An arginine sits in a loop just beyond a short helix on the target, a CHAP domain-containing protein. That helix and loop, with a nearby strand tryptophan and glycine-containing loops, formed the site for a 68-residue minibinder. All structures here were predicted, and every effect rests on a computed assessment of the interface rather than a measurement.

Target sequence: MVEIATGQIGVCETANNGGIPLTRYVHPFAPGSPGVPWCAFFVSWCYLQTTGSRPPWNNPGWVQSIYAWAANNRRLVGTPLRGDMFGLGGNHIGLVARSLRDRIITVEGNTSTGCVRSNERPLTGLWFGRPK

Starting binder sequence: FSEAHAEFMRDPYGHIDAFARENGLEEKTKSMNDDEMGKFVFYAMFKFMHPNGTAEEFEKFLERMMRQ

Computed backbone of the complex, before any changes:
Amino acid sequence: MVEIATGQIGVCETANNGGIPLTRYVHPFAPGSPGVPWCAFFVSWCYLQTTGSRPPWNNPGWVQSIYAWAANNRRLVGTPLRGDMFGLGGNHIGLVARSLRDRIITVEGNTSTGCVRSNERPLTGLWFGRPK
Amino acid sequence: FSEAHAEFMRDPYGHIDAFARENGLEEKTKSMNDDEMGKFVFYAMFKFMHPNGTAEEFEKFLERMMRQ
């Protein structure tokens, strides 16, 4: 998943969550959808590209659905590893590209700049889910 | 976020399973769907962080954690 996600760095939305993120990440799961927040769709798309299969969570566009799947399938983990998902409650989700002692390097869609980008995040307030 | 949150997340199933046992909910958790389990885990987390927390306080916590 991380390799696929890293290849998307620099893909940016237009106004109102439109443009390439809408057509590339959202429409494979929700054809004809208007511009919507797409961080969960991005993770779901990376899963699809990596595995060739649709994600196991019920709603590919909802962070909460991915969290709920991880919780119910005993896929929450305490120590993040490369390839894990990270989340901020039900509000945002991305991928762990590298795990450091007290922080992670990420790849995330629908960031504050409206792009796919890499960030450095402290572990505070994050949950981690192992998709495989 | 508190040290309690970090402790919970360091071993989530250790804390979740203990909470279910303490409340006689072990069998009920076996039949939960994803949405029910997600809410249950947030409740277990909330009570771990705030043992004396009220139902109103939990609803506010849940709103923060489950935004779409």

In the starting model, binder helix 2 met the target's R74–L76 loop, while binder helix 4 lay against the target helix carrying Y67, A71 and N72. Binder helix 1 reached target G125 and W127, and binder helix 5 reached target Q64, G90 and N91.

## Design 1: M9L and V41A

For this binder, M9L with V41A was predicted to hinder binding severely. Binder M9 had rested against target W127, and binder V41 had grazed target Y67 and A71. Both mutations shortened a nonpolar side chain, but the variant could not be placed reliably, leaving the cause unclear. The starting binder was kept.

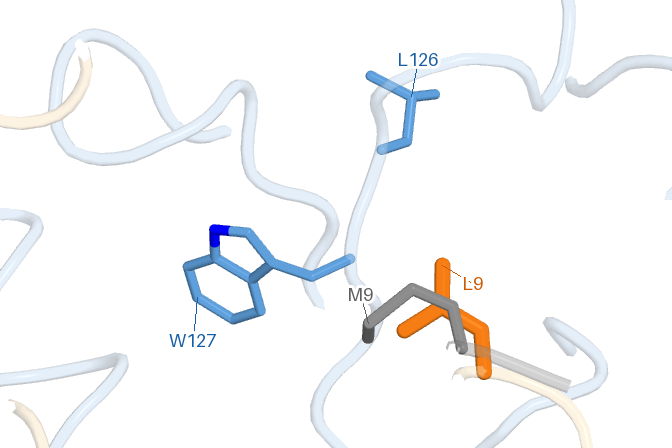
M9L near target L126 and W127, with the old side chain in gray, the new one in orange and target residues in blue. Here and below, any dashes link polar atoms that lie close in one sampled model; only those that persist from model to model count as bonds in the text.

## Design 2: M37F and V41A

Pairing M37F with V41A improved predicted affinity for the target. In binder helix 4, F37 lay against target A71 and N72 as methionine had, and A41 settled against target Y67, although the backbone of binder M32 lost its hydrogen bond to target N72. A rigid ring may cover this helix surface better than a flexible chain, but this comparison did not separate the mutations. Both were carried forward.

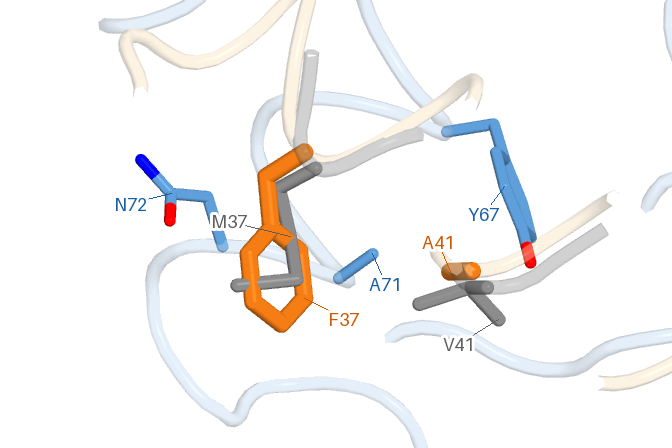
M37F and V41A with target Y67, A71 and N72.

## Design 3: M9L

The M9L variant's affinity was estimated to be higher than that of the best design so far. Leucine in binder helix 1 kept the contact with target W127 and added target G125, while binder F1 gained target T124. The branched side chain may fit this surface more snugly. M9L was retained. This design differed from design 1 only by M37F, so phenylalanine at 37 was responsible for the large predicted gap between them.

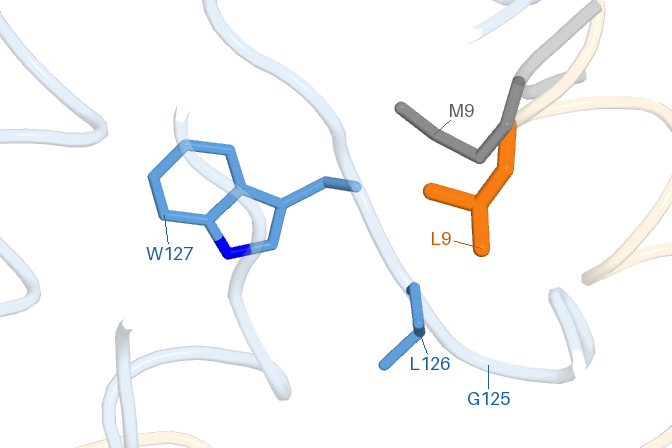
M9L with target G125, L126 and W127.

## Design 4: G14K, A41M and R64E

Against the target, the G14K, A41M and R64E variant was predicted to perform better than the best design so far. Binder M41 reached target A71 as well as Y67, and the bond from binder M32 to target N72 returned. Binder position 14 still made no steady contact, and position 64 kept its backbone hydrogen bond to target N91 despite the charge reversal. Fuller nonpolar packing by methionine was a plausible cause, though not an isolated one. All three mutations were carried forward.

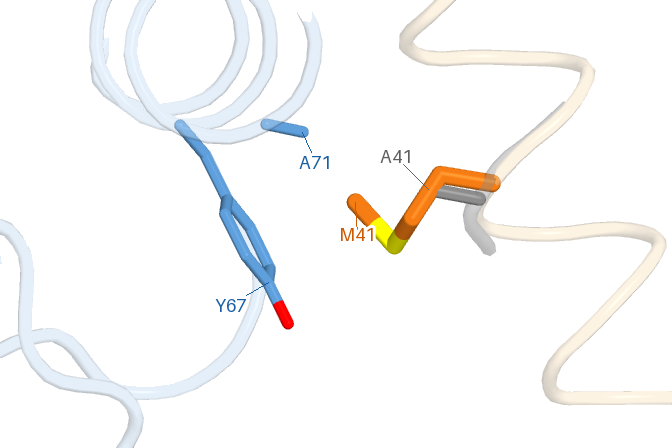
A41M with target Y67 and A71.

## Design 5: Y13D, F37L and M66L

Together, Y13D, F37L and M66L were predicted to hinder binding greatly, and were discarded. Binder Y13 had lain against target A71, R74 and L76 while hydrogen bonding to the backbone of that segment. Aspartate has neither its reach nor its aromatic face. The leucines also replaced side chains touching target A71, N72 and Q64, and no dependable complex emerged to show which change mattered.

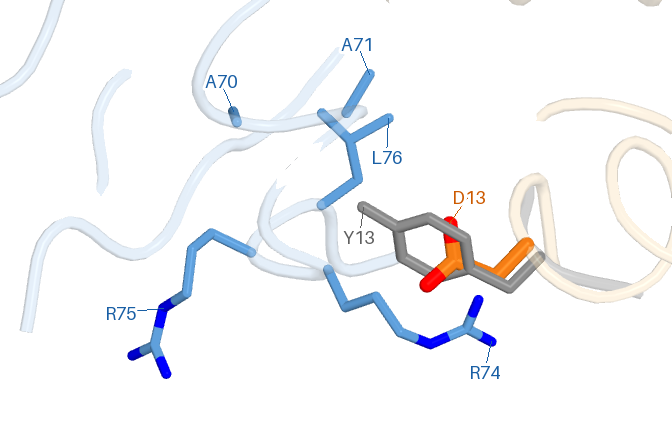
Y13D, laid onto the earlier design's pose, with target A70, A71, R74, R75 and L76.

## Design 6: Y13H and M65F

Combining Y13H and M65F sharply weakened predicted affinity, and neither was kept. Binder H13 preserved the ring packing and the bonds to the backbone of target R75 and L76, but not those to A70, A71 and R74. Binder F65 added contact with target G89, while binder L9 and E64 lost target W127 and N91, respectively. Histidine may be too short to span the loop, although M65F could have contributed.

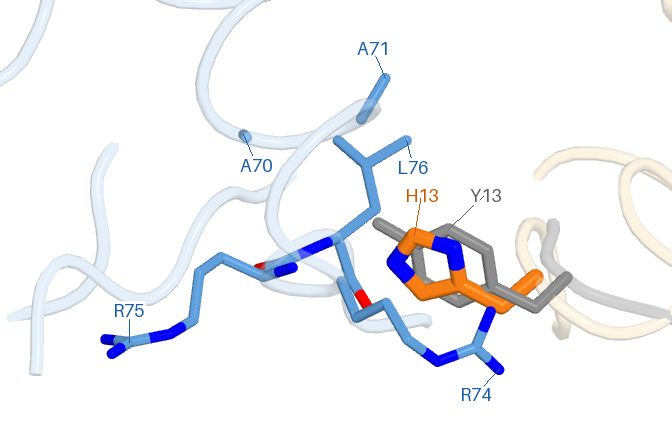
Y13H with target A70, A71, R74, R75 and L76.

## Design 7: R10W and E64A

The affinity of the R10W and E64A variant was estimated to be far lower than that of the best design so far. Binder R10 had only brushed target G78, and tryptophan merely skimmed G78 and T79. Binder A64 lost the backbone bond to target N91, and binder L9 came away from target G125 and W127. Because alanine can form the same backbone bond, these losses suggested a shift in the binder's seating. Both mutations were dropped.

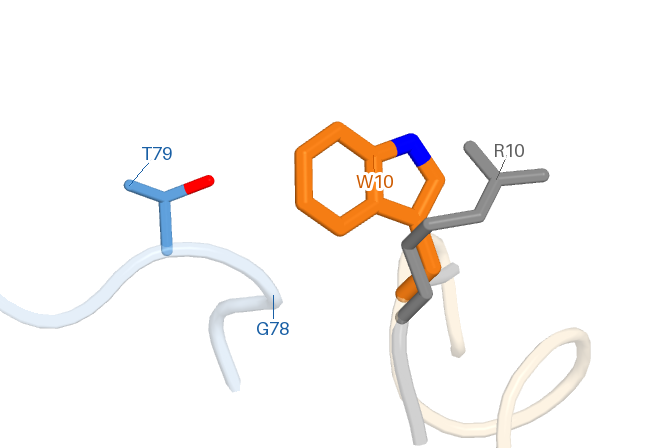
R10W with target G78 and T79.

## Design 8: R10S, N33R and F42L

In the prediction, the R10S, N33R and F42L variant performed far worse than the best design so far, and it was set aside. Binder R10 and N33 had been marginal to the interface, whereas binder F42 had leaned on target Y67. Losing that aromatic pairing was one possible explanation, but the variant's placement was too uncertain to confirm it.

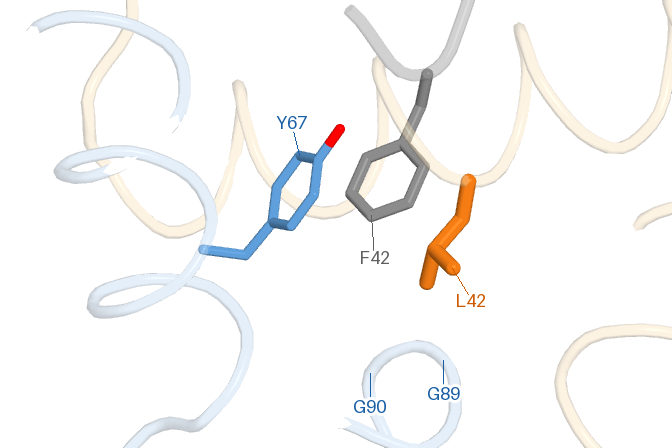
F42L with target Y67, G89 and G90.

## Design 9: R10K, Y13K and M66L

For this binder, R10K, Y13K and M66L were expected to hinder binding severely. No convincing bound arrangement was found. Lysine at binder position 13 removed the ring and would put a positive charge near target R74, either of which could be costly. The changes near target G78 and Q64 could not be judged separately, and none of the three was retained.

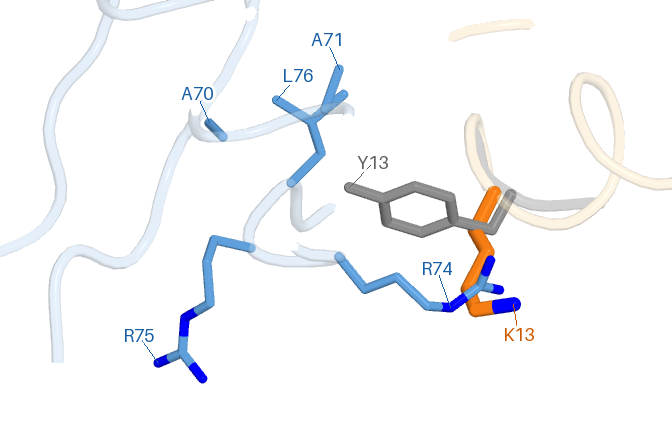
Y13K, laid onto the earlier design's pose, with target A70, A71, R74, R75 and L76.

## Design 10: F1Y, D34I and Q68S

Introducing F1Y, D34I and Q68S greatly weakened computed affinity, and the set was rejected. Binder D34 had touched target W69 and hydrogen bonded to target N72, a bond that an isoleucine side chain cannot make. The other mutations lay at the binder's ends, making D34I the likelier cause, although there was no trustworthy model of the new contacts.

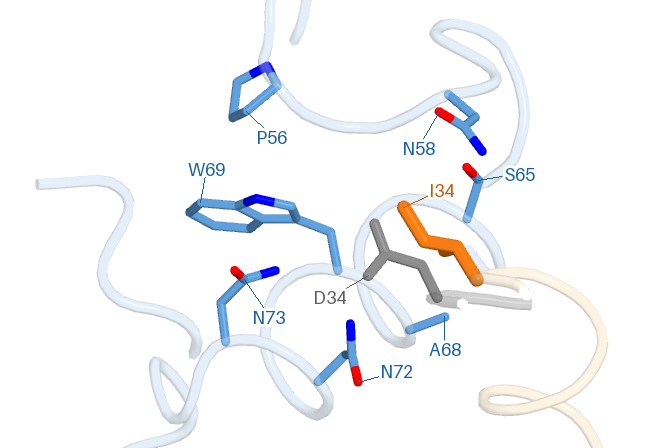
D34I with target P56, N58, S65, A68, W69, N72 and N73.

## Design 11: P12A and R67P

With P12A and R67P, estimated affinity was far below that of the best design so far. Binder P12 had sat against target L76, and the backbone of binder R67 had hydrogen bonded to target N91. Alanine offers less surface and rigidity, while a new proline removes a backbone NH and constrains the chain. Either might explain why the complex could not be modelled with confidence. Neither was kept.

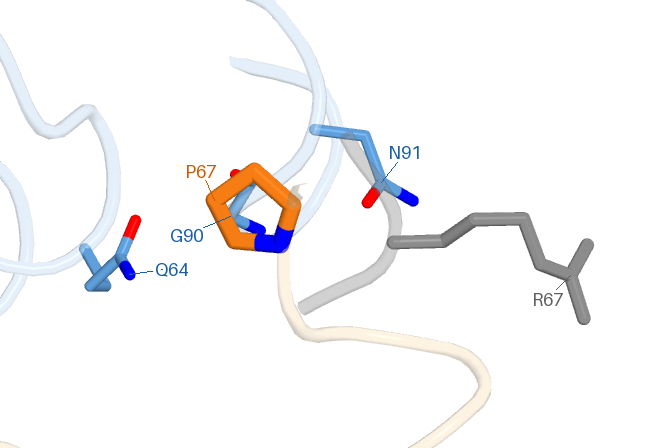
R67P, laid onto the earlier design's pose, with target Q64, G90 and N91.

## Design 12: L9Y, Y13Q and M41L

The L9Y, Y13Q and M41L variant was predicted to perform much worse than the best design so far, and was discarded. It simultaneously altered the binder residues facing target W127, the R74 loop and Y67. Glutamine can hydrogen bond but lacks tyrosine's broad ring, which may have mattered. Without a reliable placement, the loss could not be assigned.

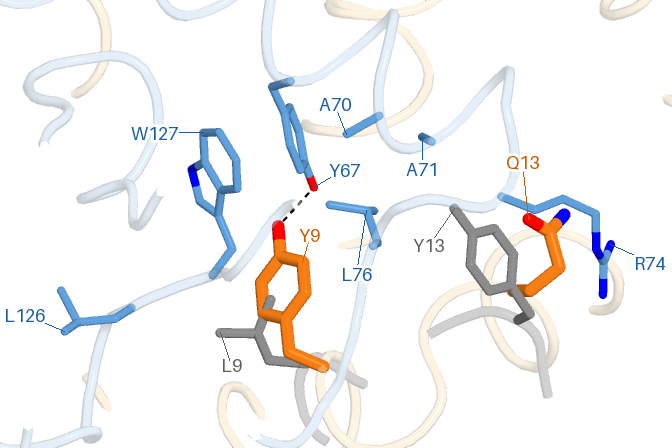
Y13Q and L9Y with target Y67, A70, A71, R74, L76, L126 and W127.

## Design 13: L9W, R10D and M65Y

Together, L9W, R10D and M65Y were predicted to hinder binding strongly, and were not retained. Binder W9 kept target W127 and exchanged G125 for L76, binder Y65 added target G89, and binder D10 remained peripheral. Binder F1, H5 and M66 also gained contacts, but binder E64 and R67 lost their backbone bonds to target N91. Extra packing apparently did not compensate, perhaps because the larger rings displaced the binder's C-terminal segment.

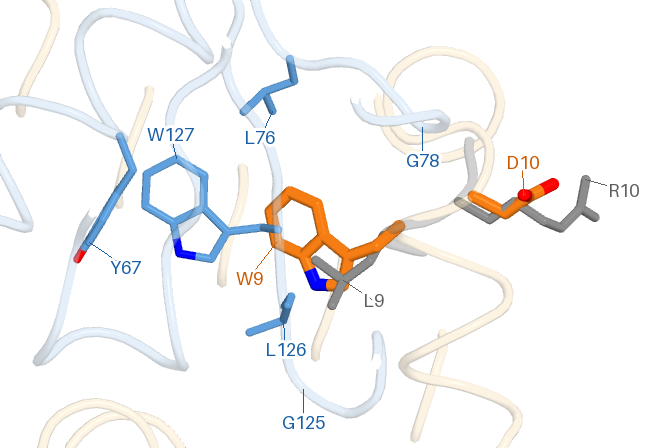
L9W and R10D with target Y67, L76, G78, G125, L126 and W127.

## Design 14: F1S

F1S left predicted affinity essentially as it was. The binder's N-terminal phenylalanine had covered target T124 and G125, whereas serine made no lasting contact. That packing therefore appeared dispensable, as is common at a mobile chain end. The best design so far kept F1.

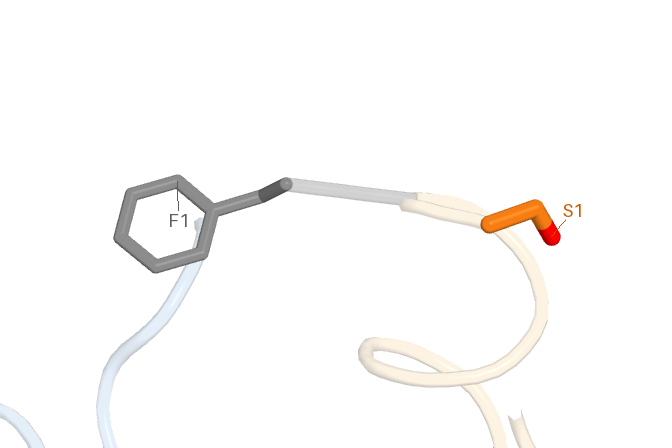
F1S, with the old binder laid onto the new pose and no target residue close enough to be drawn.

## Design 15: D17Q

The D17Q variant's affinity was estimated to be far lower than that of the best design so far. D17, in binder helix 2, had formed a salt bridge with target R74, and with neutral glutamine the binder found no well-defined position. This single mutation isolated the effect and suggested that the negative charge mattered, although glutamine is also longer. D17 was kept.

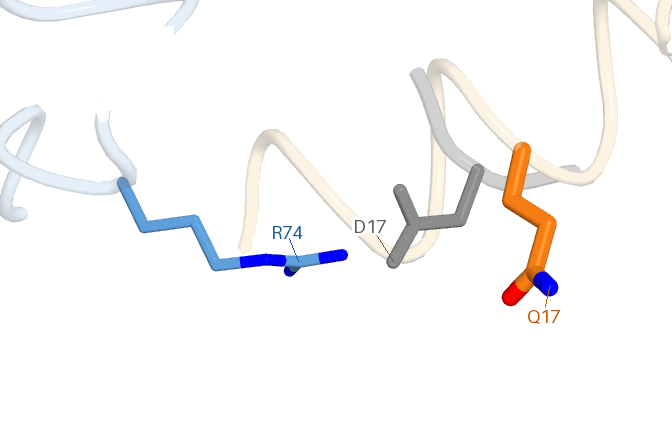
D17Q with target R74.

## Design 16: L9A, Y13R and G38D

Against the target, the L9A, Y13R and G38D variant was computed to perform far worse than the best design so far, and was dropped. Its placement was uncertain, but each change had a possible cost. On the binder, A9 would offer less surface to target W127, R13 could repel target R74, and D38 would add bulk and charge where glycine had skirted target A68.

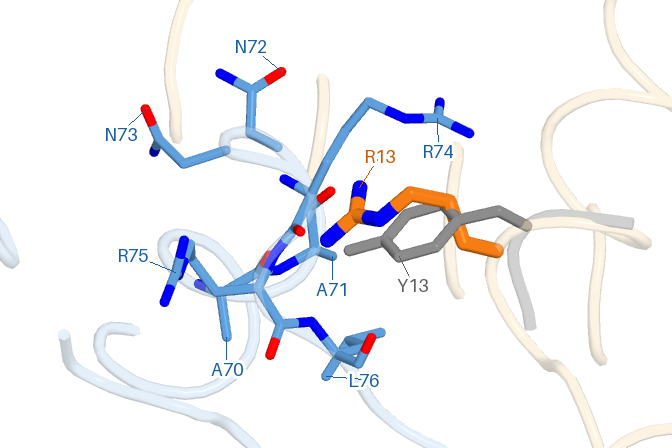
Y13R, laid onto the earlier design's pose, with target residues A70 through L76.

## Design 17: Q68N

For this binder, Q68N was predicted to be roughly binding-neutral. The C-terminal glutamine had made only glancing contact with target G61, V63, Q64, G90 and N91. The shorter amide also brushed target P37 and W62 but formed nothing firm, consistent with the unchanged outcome. It was not adopted.

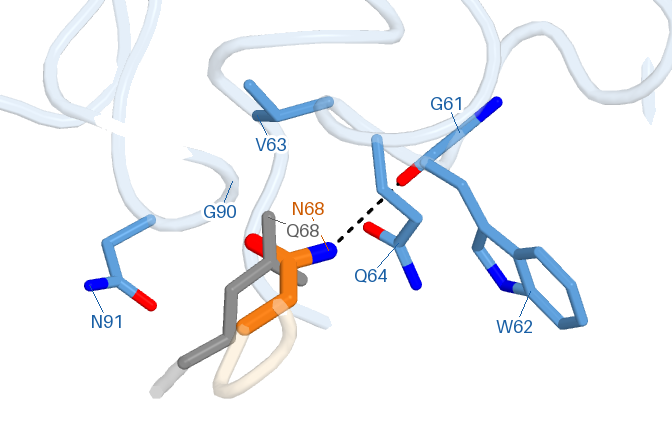
Q68N with target G61, W62, V63, Q64, G90 and N91.

## The final binder

Design 4 was the best overall, carrying M9L, G14K, M37F, V41M and R64E relative to the start. Its predicted binding was far better than that of the starting binder, and its interface was modelled with confidence.

Final binder sequence: FSEAHAEFLRDPYKHIDAFARENGLEEKTKSMNDDEFGKFMFYAMFKFMHPNGTAEEFEKFLEEMMRQ

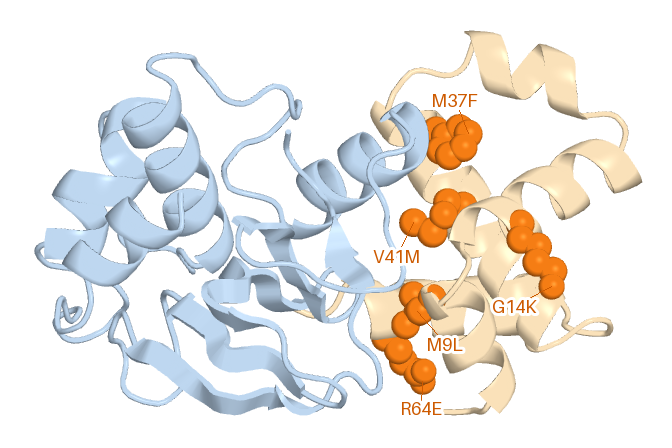
The whole final complex, with the target in pale blue, the binder in pale orange and side chains that differ from the start as orange spheres.

The predictions favored a binder that engaged the target's R74 loop with aspartate at position 17 for the salt bridge and tyrosine at 13 for ring packing and hydrogen bonds to the backbone. Every design replacing Y13 fared far worse, though each carried other mutations. Against the target helix, they favored phenylalanine at binder position 37 and, with less direct support, methionine at 41, phenylalanine at 42 and a hydrogen-bonding aspartate at 34. Leucine at binder position 9 suited target G125 and W127 once F37 was present, and binder P12 covered target L76.

The predictions also favored keeping the backbone of binder positions 64, 65 and 67 bonded to target G90 and N91, while the terminal residues tolerated the single changes tried. They argued against neutralizing D17 and, from combined mutations only, against charged or smaller residues at 13, bulky aromatics at 9, 10 or 65, and proline at 67.